The target is the bacterial phosphate regulon transcriptional regulatory protein PhoB: MLKKVFICEDEPAIAKLIKLRLNADGFKDITIFDNGEKLCEHIKGEKPDLLLLDVMIPGIDGMTILKTLKGDDSSKHVKVIMLTALSKEADIVKCLDMGADDYITKPFSPAELSSRVKKILR

The starting design is a 91-residue minibinder: HPRVTRRDIEDFLRRMRRMMEEEGASGDVIREVIDALRRNLEELRGHPEEQNRYILKARFNDVRKAAEKLPDEAFVGFMELLAEFLQRFVN

A model of the two together, with the target as the first chain:
């Protein structure tokens, strides 16, 4: 597949899992960021088709990144799936209100990840 | 009373061990992963107040680091089975 995917996740095992599963699904263009500041600097010059964004990452946090991307005409088209340990209804509603295209609560299975990524990139 | 019993944990560990063996993981890595899993799951079972999203994210780092030594297919299977089992701790 020719889709470009960014992953912002600071836990190496989770980042590895996501990359391995998406590679098996045929997504070859994957870039991993372990820090929100690194992501924000990179995304100024290169936009992905999909960003998998952990809410809780070092540097600029995921909710702030989501708000910034969806509030800017140059990046509001980027699909964003939030990766969140936050499972309370109010937290999920907040992500969706800020423009997240979907969310995945941790812990998640590779099958759940695969299904949601395929759906959003159809 | 916890929803997960010691028997549940040992059944899960047996299933996990079998999967890792079938995917060709070395016995030393399997032992390391299983030992770390047992420690963390028993500790989690004994501390219900630690079964929230923050604690689950931070918990199991040593298990996940050990699991990175697995062959890729065993690692994927490990993460699948662990995610499935951990759902039993989340309300």
């Amino acid at each position: 597949m020719l889709k470009k995917v960014f992953i912002c996740e600071d836990e190496p095992a989770i980042a590895k899992l996501i990359k391995l599963r998406l590679n098996a699904d045929g997504f070859k263009d994957i870039t991993i960021f372990d820090n929100g500041e690194k992501l924000c600097e990179h995304i100024k010059g290169e936009k992905p088709d999909l960003l998998l964004l952990d809410v809780m990452i070092p540097g600029i946090d995921g909710m702030t990144i989501l708000k910034t991307l969806k509030g800017d005409d140059s990046s509001k088209h980027v699909k964003v799936i939030m990766l969140t340990a936050l499972s309370k209804e109010a937290d999920i509603v907040k992500c969706l209100d800020m423009g997240a295209d979907d969310y995945i609560t941790k812990p998640f299975s590779p099958a759940e990840l695969s299904s949601r990524v395929k759906k959003i990139l159809r | 009373h916890p929803r997960v019993t010691r028997r549940d944990i040992e059944d899960f560990l047996r299933r996990m061990r079998r999967m890792m063996e079938e995917e060709g993981a070395s016995g030393d890595v399997i032992r390391e992963v299983i030992d770390a899993l047992r420690r963390n799951l028993e500790e989690l079972r004994g501390h219900p107040e630690e079964q929230n999203r923050y604690i689950l994210k931070a918990r199991f780092n040593d298990v996940r680091k050990a699991a990175e030594k697995l062959p890729d297919e065993a690692f994927v299977g490990f993460m699948e089975l662990l995610a499935e089992f951990l759902q039993r701790f989340v309300n």

The site on PhoB takes in helical residues from Ala13 to Leu20 and from Pro110 to Glu112, with nearby strand and loop residues including Glu11, Ala85, Leu86 and Lys106 through Ser109. All structures and binding effects described here are computed, not measured. The starting design, which has no reliable placement on PhoB, is the current lead until a trial beats it.

Problem: Would discarding the variant with Arg53Lys, Lys57His and Glu68Arg mean missing a better predicted binder?

Solution: No, predicted binding is about the same. These swaps alter charged side chains on the binder's third helix, but neither version settles on PhoB, so there are no contacts to compare. The starting design stays.

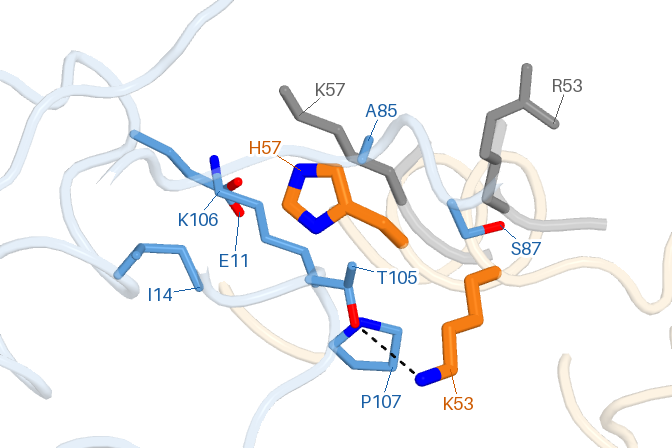
Arg53Lys and Lys57His near target Glu11, Ala85 and Lys106, with the old binder overlaid on the new pose, old side chains gray, new ones orange and target residues blue. Each close-up shows one of several predicted models, with close polar atoms joined by dashes; some don't hold up in repeat predictions, and the text doesn't count them.

Problem: Would Glu80Arg be a step backward?

Solution: Yes, predicted binding worsens. The swap reverses a charge on the binder's fourth helix. With both poses uncertain, no contact explains the decline.

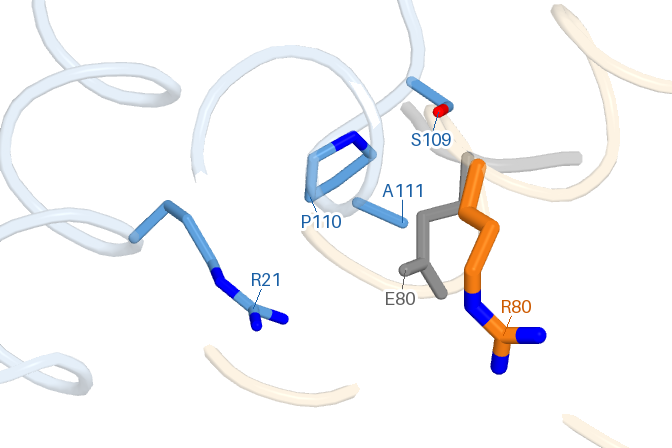
Glu80Arg beside target Ser109, Pro110 and Ala111.

Problem: Does Arg53Lys alone leave predicted affinity intact?

Solution: Yes, it is essentially intact. The third helix keeps its positive charge here, and the binder still finds no definite pose. The swap is not kept.

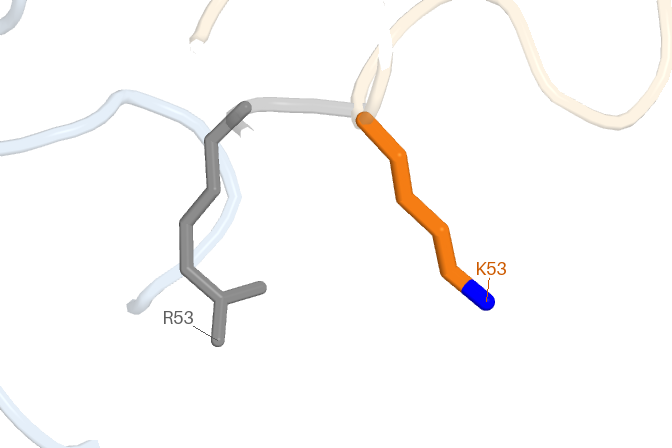
Arg53Lys, with the old binder overlaid on the new pose and no target residue close enough to draw.

Problem: Following Asp72Arg, how does the binder compare with the current lead?

Solution: It is predicted to bind worse. An acid on the fourth helix becomes a long, positive side chain, but neither design is placed reliably enough to show why that hurts.

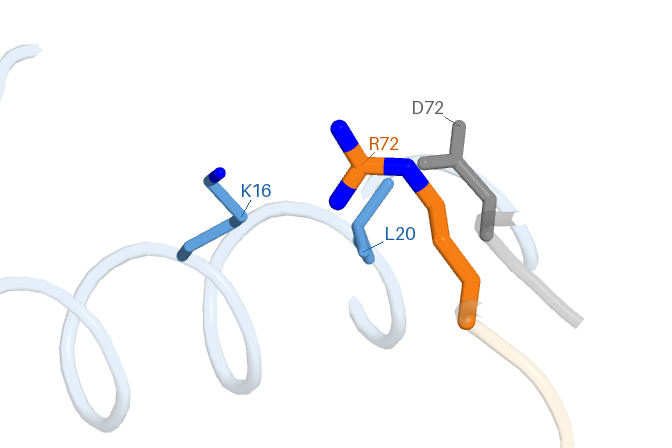
Asp72Arg beside target Lys16 and Leu20.

Problem: After Ala25Val, Phe60Tyr and Asp62Met, does predicted binding go down?

Solution: No, it goes up greatly, and a well-defined pose appears. Tyr60, on the binder's third helix, rests against target Glu11, while Val25 in a loop and Met62 on the third helix make no lasting contact with PhoB. Tyrosine's hydroxyl may suit this polar spot, though no swap is tested separately. All three enter the current lead.

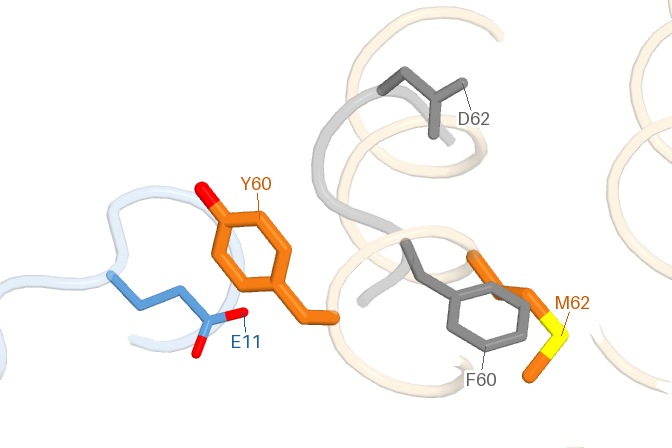
Phe60Tyr and Asp62Met, shown with target Glu11.

Problem: Is predicted binding worse or better with Ala67Val, Asp72Arg and Phe75Tyr?

Solution: Far worse, and the pose becomes uncertain. In the current lead, Ala67 touches target Ala13, Asp72 forms a salt bridge with target Lys16 and touches Leu20, and Phe75 sits against target Ala13 and Leu17. Arginine would face a like charge, while valine's bulk and tyrosine's hydroxyl may fit poorly. Any of these could contribute.

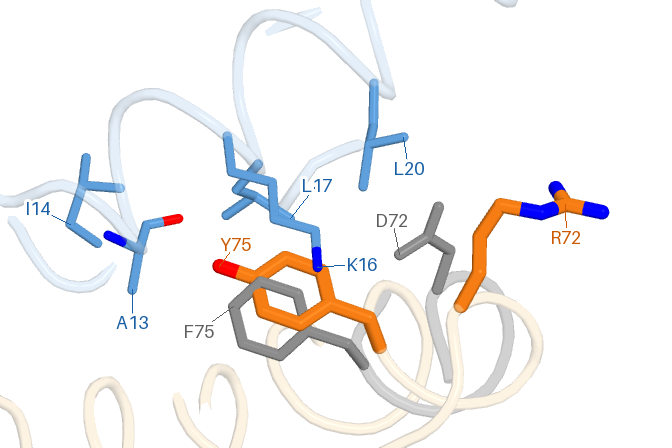
Phe75Tyr and Asp72Arg, overlaid on the earlier pose, near target Ala13, Lys16, Leu17 and Leu20.

Problem: Would discarding the variant with Arg59His, Asp72Trp and Phe75His mean missing a better predicted binder?

Solution: No, predicted binding declines. On the third helix, Arg59 pairs with target Glu11 and touches Pro107, but lies near the like charge of Lys106. His59 gives up that pairing and contacts Pro107 and Phe108. Binder Trp72 keeps target Leu20 without the Lys16 salt bridge, and His75 keeps Leu17 without Ala13. New packing along the third helix apparently cannot offset the combined losses.

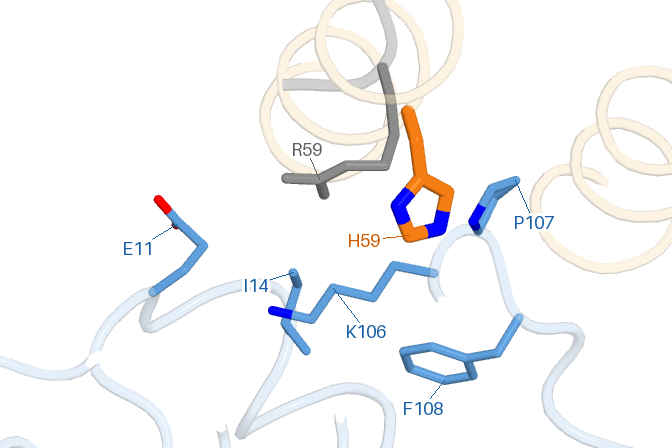
Arg59His near target Glu11, Lys106, Pro107 and Phe108.

Problem: Would Phe75His with Leu86Ala be a step backward?

Solution: Yes, a large one in the prediction, leaving no dependable pose. Both swaps reduce hydrophobic surface on the binder's fourth helix, where Phe75 covers target Ala13 and Leu17 and Leu86 meets target Pro107. That probably weakens two separate anchors.

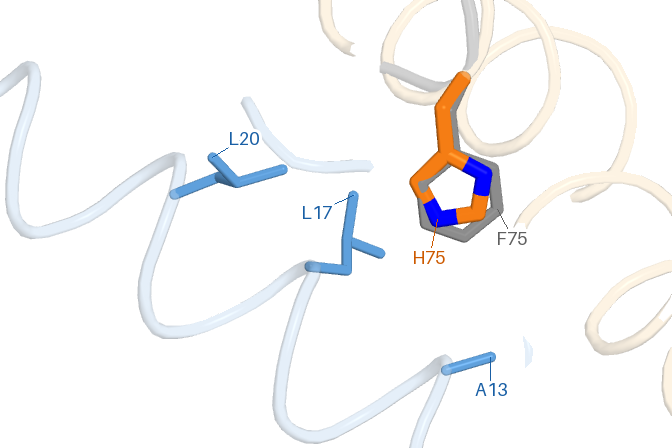
Phe75His, overlaid on the earlier pose, near target Ala13, Leu17 and Leu20.

Problem: Do Ala67Ser and Gly77Lys leave predicted affinity intact?

Solution: It actually increases. Binder Ser67 keeps alanine's contact with target Ala13 and adds a hydrogen bond from its own backbone to target Lys16. Nearby, binder Phe75 gains contact with Lys16 and Val76 with Leu20. Position 77 has no stable target contact before or after, though replacing glycine may steady the fourth helix. The credit cannot be divided, and both swaps join the current lead.

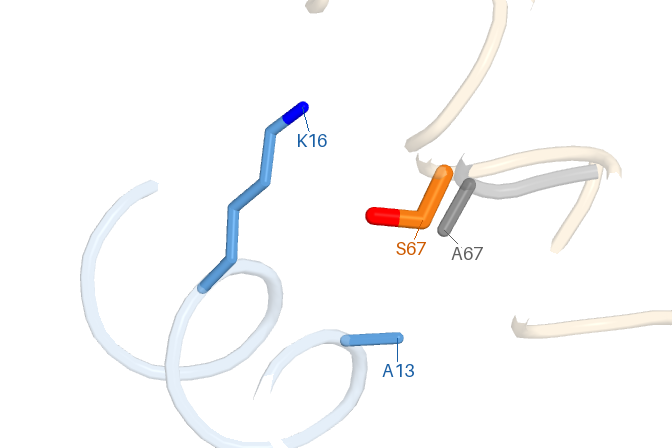
Ala67Ser beside target Ala13 and Lys16.

Problem: Following Glu80Ala, how does the binder compare with the current lead?

Solution: It is predicted to bind worse. Binder Glu80 hydrogen-bonds to target Ser109 and the backbone of Ala111 while lying against Pro110. Alanine only grazes Ser109 and Pro110. A carboxylate suits the exposed backbone NH groups at the start of a helix, so losing those bonds is the likely cost.

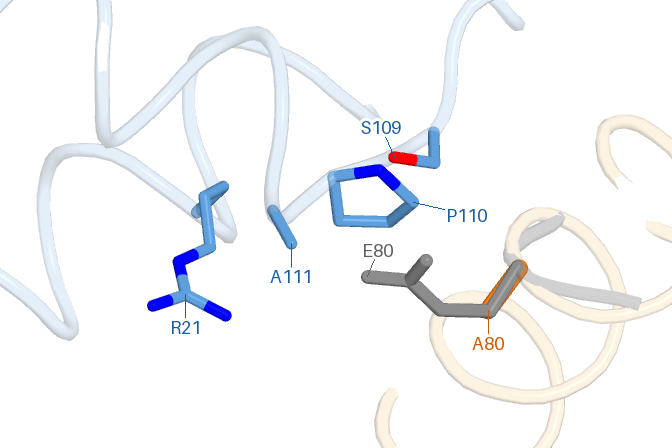
Glu80Ala beside target Ser109, Pro110 and Ala111.

Problem: After Arg64Gln, Asp72Thr and Asn91Arg, does predicted binding go down?

Solution: Yes, sharply, and the binder's placement becomes unreliable. In the current lead, Arg64 makes no persistent contact and the terminal Asn91 just brushes target Ser87. Suspicion falls on Asp72Thr, which removes the charge that pairs with target Lys16, but the trial does not isolate it.

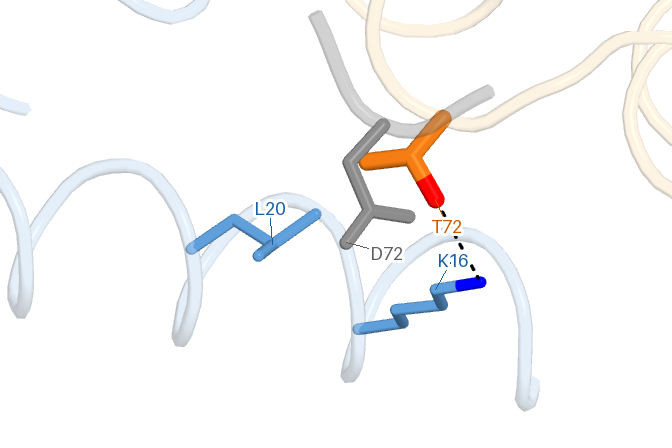
Asp72Thr beside target Lys16 and Leu20.

Problem: Is predicted binding worse or better with Phe75Ile, Glu80Lys and Leu86Glu?

Solution: Much worse, with no trustworthy pose. The binder's fourth helix loses the ring that lies on target Ala13, Lys16 and Leu17, trades its hydrogen-bond acceptor at Ser109 and Ala111 for a donor, and puts a charge where leucine meets target Pro107. Each is a plausible cause.

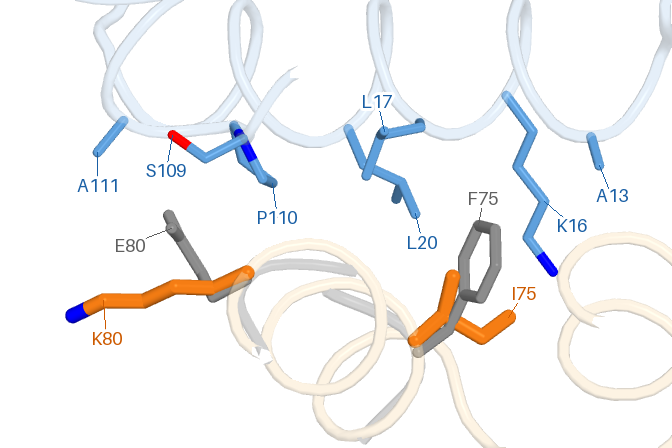
Phe75Ile and Glu80Lys, overlaid on the earlier pose, near target Leu17, Ser109 and Ala111.

Problem: Would discarding Arg59Lys mean missing a better predicted binder?

Solution: No, predicted binding falls steeply and the pose is no longer clear. Binder Arg59 pairs with target Glu11 and lies against Pro107. Lysine retains the charge but lacks the flat guanidinium group, so shape may matter more than charge here.

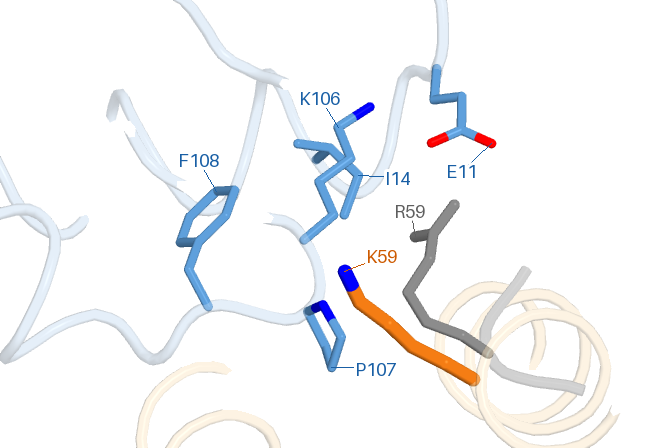
Arg59Lys near target Glu11, Lys106 and Pro107.

Problem: Would Phe75Leu with Leu86Phe be a step backward?

Solution: Yes, predicted binding is far worse, and no firm pose remains. Both binder positions stay hydrophobic, yet leucine may cover target Ala13, Lys16 and Leu17 less well, and phenylalanine may crowd target Pro107. Hydrophobicity alone does not seem sufficient.

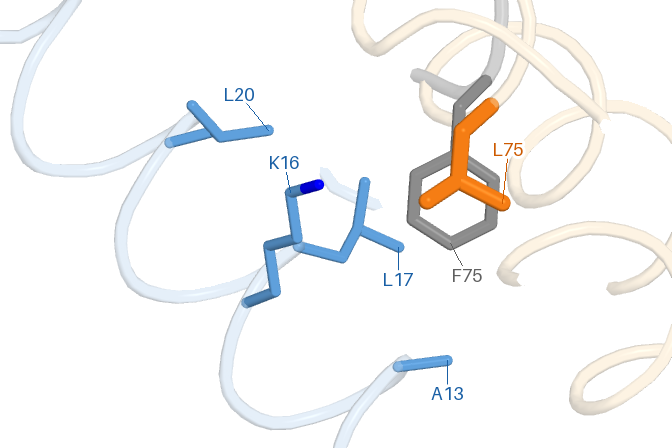
Phe75Leu near target Ala13, Lys16, Leu17 and Leu20.

Problem: Do Leu56Ile, Arg59Lys and Val63Ala leave predicted affinity intact?

Solution: No, it drops. On the third helix, residue 56 shifts from target Ala85 to Pro107, Lys59 keeps Pro107 but loses the Glu11 salt bridge, and Ala63 only skims Ala13 and Ile14, losing valine's light touch on Glu11. Binder Arg64 now pairs with Glu11, which may explain why the drop is milder than with Arg59Lys alone. Binder Glu80, however, loses its bond to target Ser109.

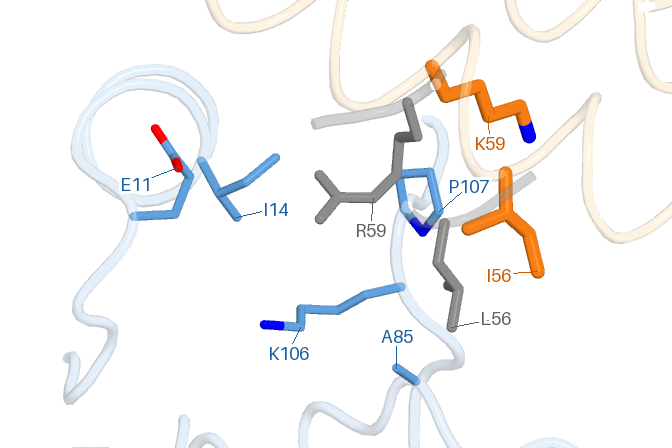
Arg59Lys and Leu56Ile near target Glu11, Ala85 and Pro107.

Problem: Following Asp72Asn and Glu80Gln, how does the binder compare with the current lead?

Solution: It is predicted to bind far worse. Binder Asn72 still touches target Leu20 but has no salt bridge to Lys16. Binder Gln80 keeps Pro110 and the Ala111 backbone bond but loses Ser109. A new bond from binder Gln87 to target Glu112 does not rescue the design. Since amides nearly preserve the acids' shapes, one or both negative charges probably matter.

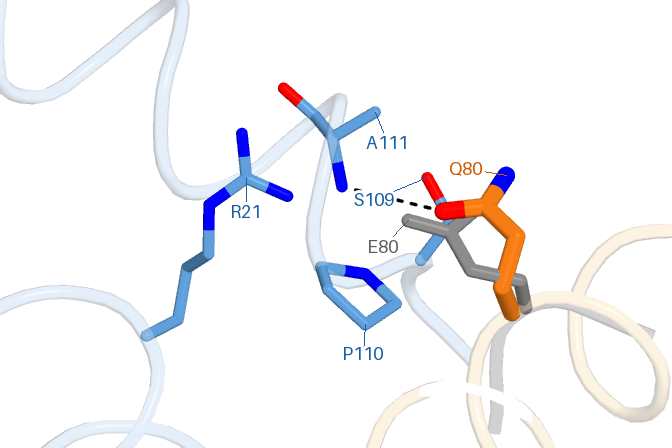
Glu80Gln beside target Ser109, Pro110 and Ala111.

Problem: After Arg59Tyr, does predicted binding go down?

Solution: No, it goes up instead. Binder Tyr59 gives up the salt bridge to target Glu11 and lies against both Lys106 and Pro107. Binder Ile55, Leu56 and Tyr60 gain contacts with target Pro107, Lys106 and Ile14, respectively, while Phe75 loses Ala13. A broad, neutral ring seems to suit the proline and lysine's hydrocarbon stem. The smaller histidine brings similar neighboring gains, but its other swaps obscure the comparison. Tyr59 joins the current lead.

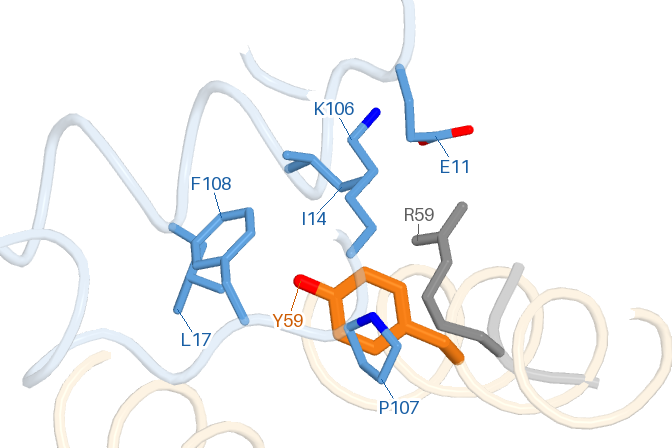
Arg59Tyr near target Glu11, Ile14, Lys106 and Pro107.

The best design overall carries Ala25Val, Arg59Tyr, Phe60Tyr, Asp62Met, Ala67Ser and Gly77Lys, and is predicted to bind far better than the start, with a well-defined interface: HPRVTRRDIEDFLRRMRRMMEEEGVSGDVIREVIDALRRNLEELRGHPEEQNRYILKAYYNMVRKASEKLPDEAFVKFMELLAEFLQRFVN

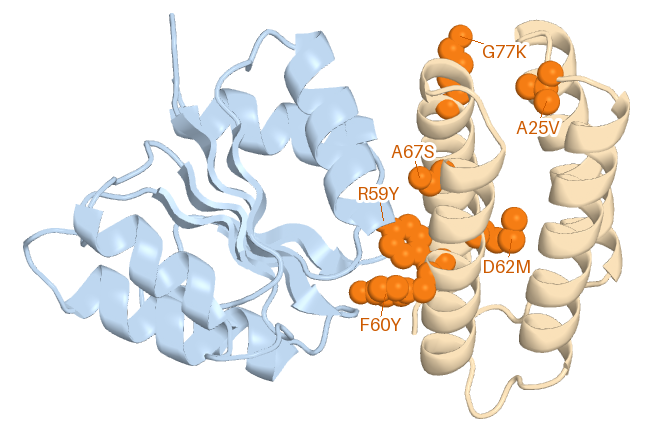
The final complex, with the target pale blue, the binder pale orange and side chains that differ from the start as orange spheres.

The predictions favor two binder helices that combine close packing with well-placed polar groups. On the third helix, they favor tyrosine at 59 against target Lys106 and Pro107, and tyrosine at 60, which touches Glu11 and Ile14 and hydrogen-bonds to Lys106. Binder Leu56 and Val63 add nonpolar packing, Arg64 supplies the salt bridge to target Glu11, and a small serine at 67 fits against Ala13 while bonding to Lys16.

On the fourth helix, the predictions favor acids at 72, facing target Lys16, and at 80, facing Ser109 and the Ala111 backbone. Between them, binder Phe75, Val76 and Met79 cover the hydrophobic patch of target Leu17, Leu20 and Pro110. Farther along, binder Leu86 rests on target Pro107, and Gln87 bonds to that proline's backbone and to Glu112.

The predictions argue against lysine at 59 and against neutralizing or reversing either acid. They also favor leaving Phe75 and Leu86 alone, although those positions are only ever changed alongside others.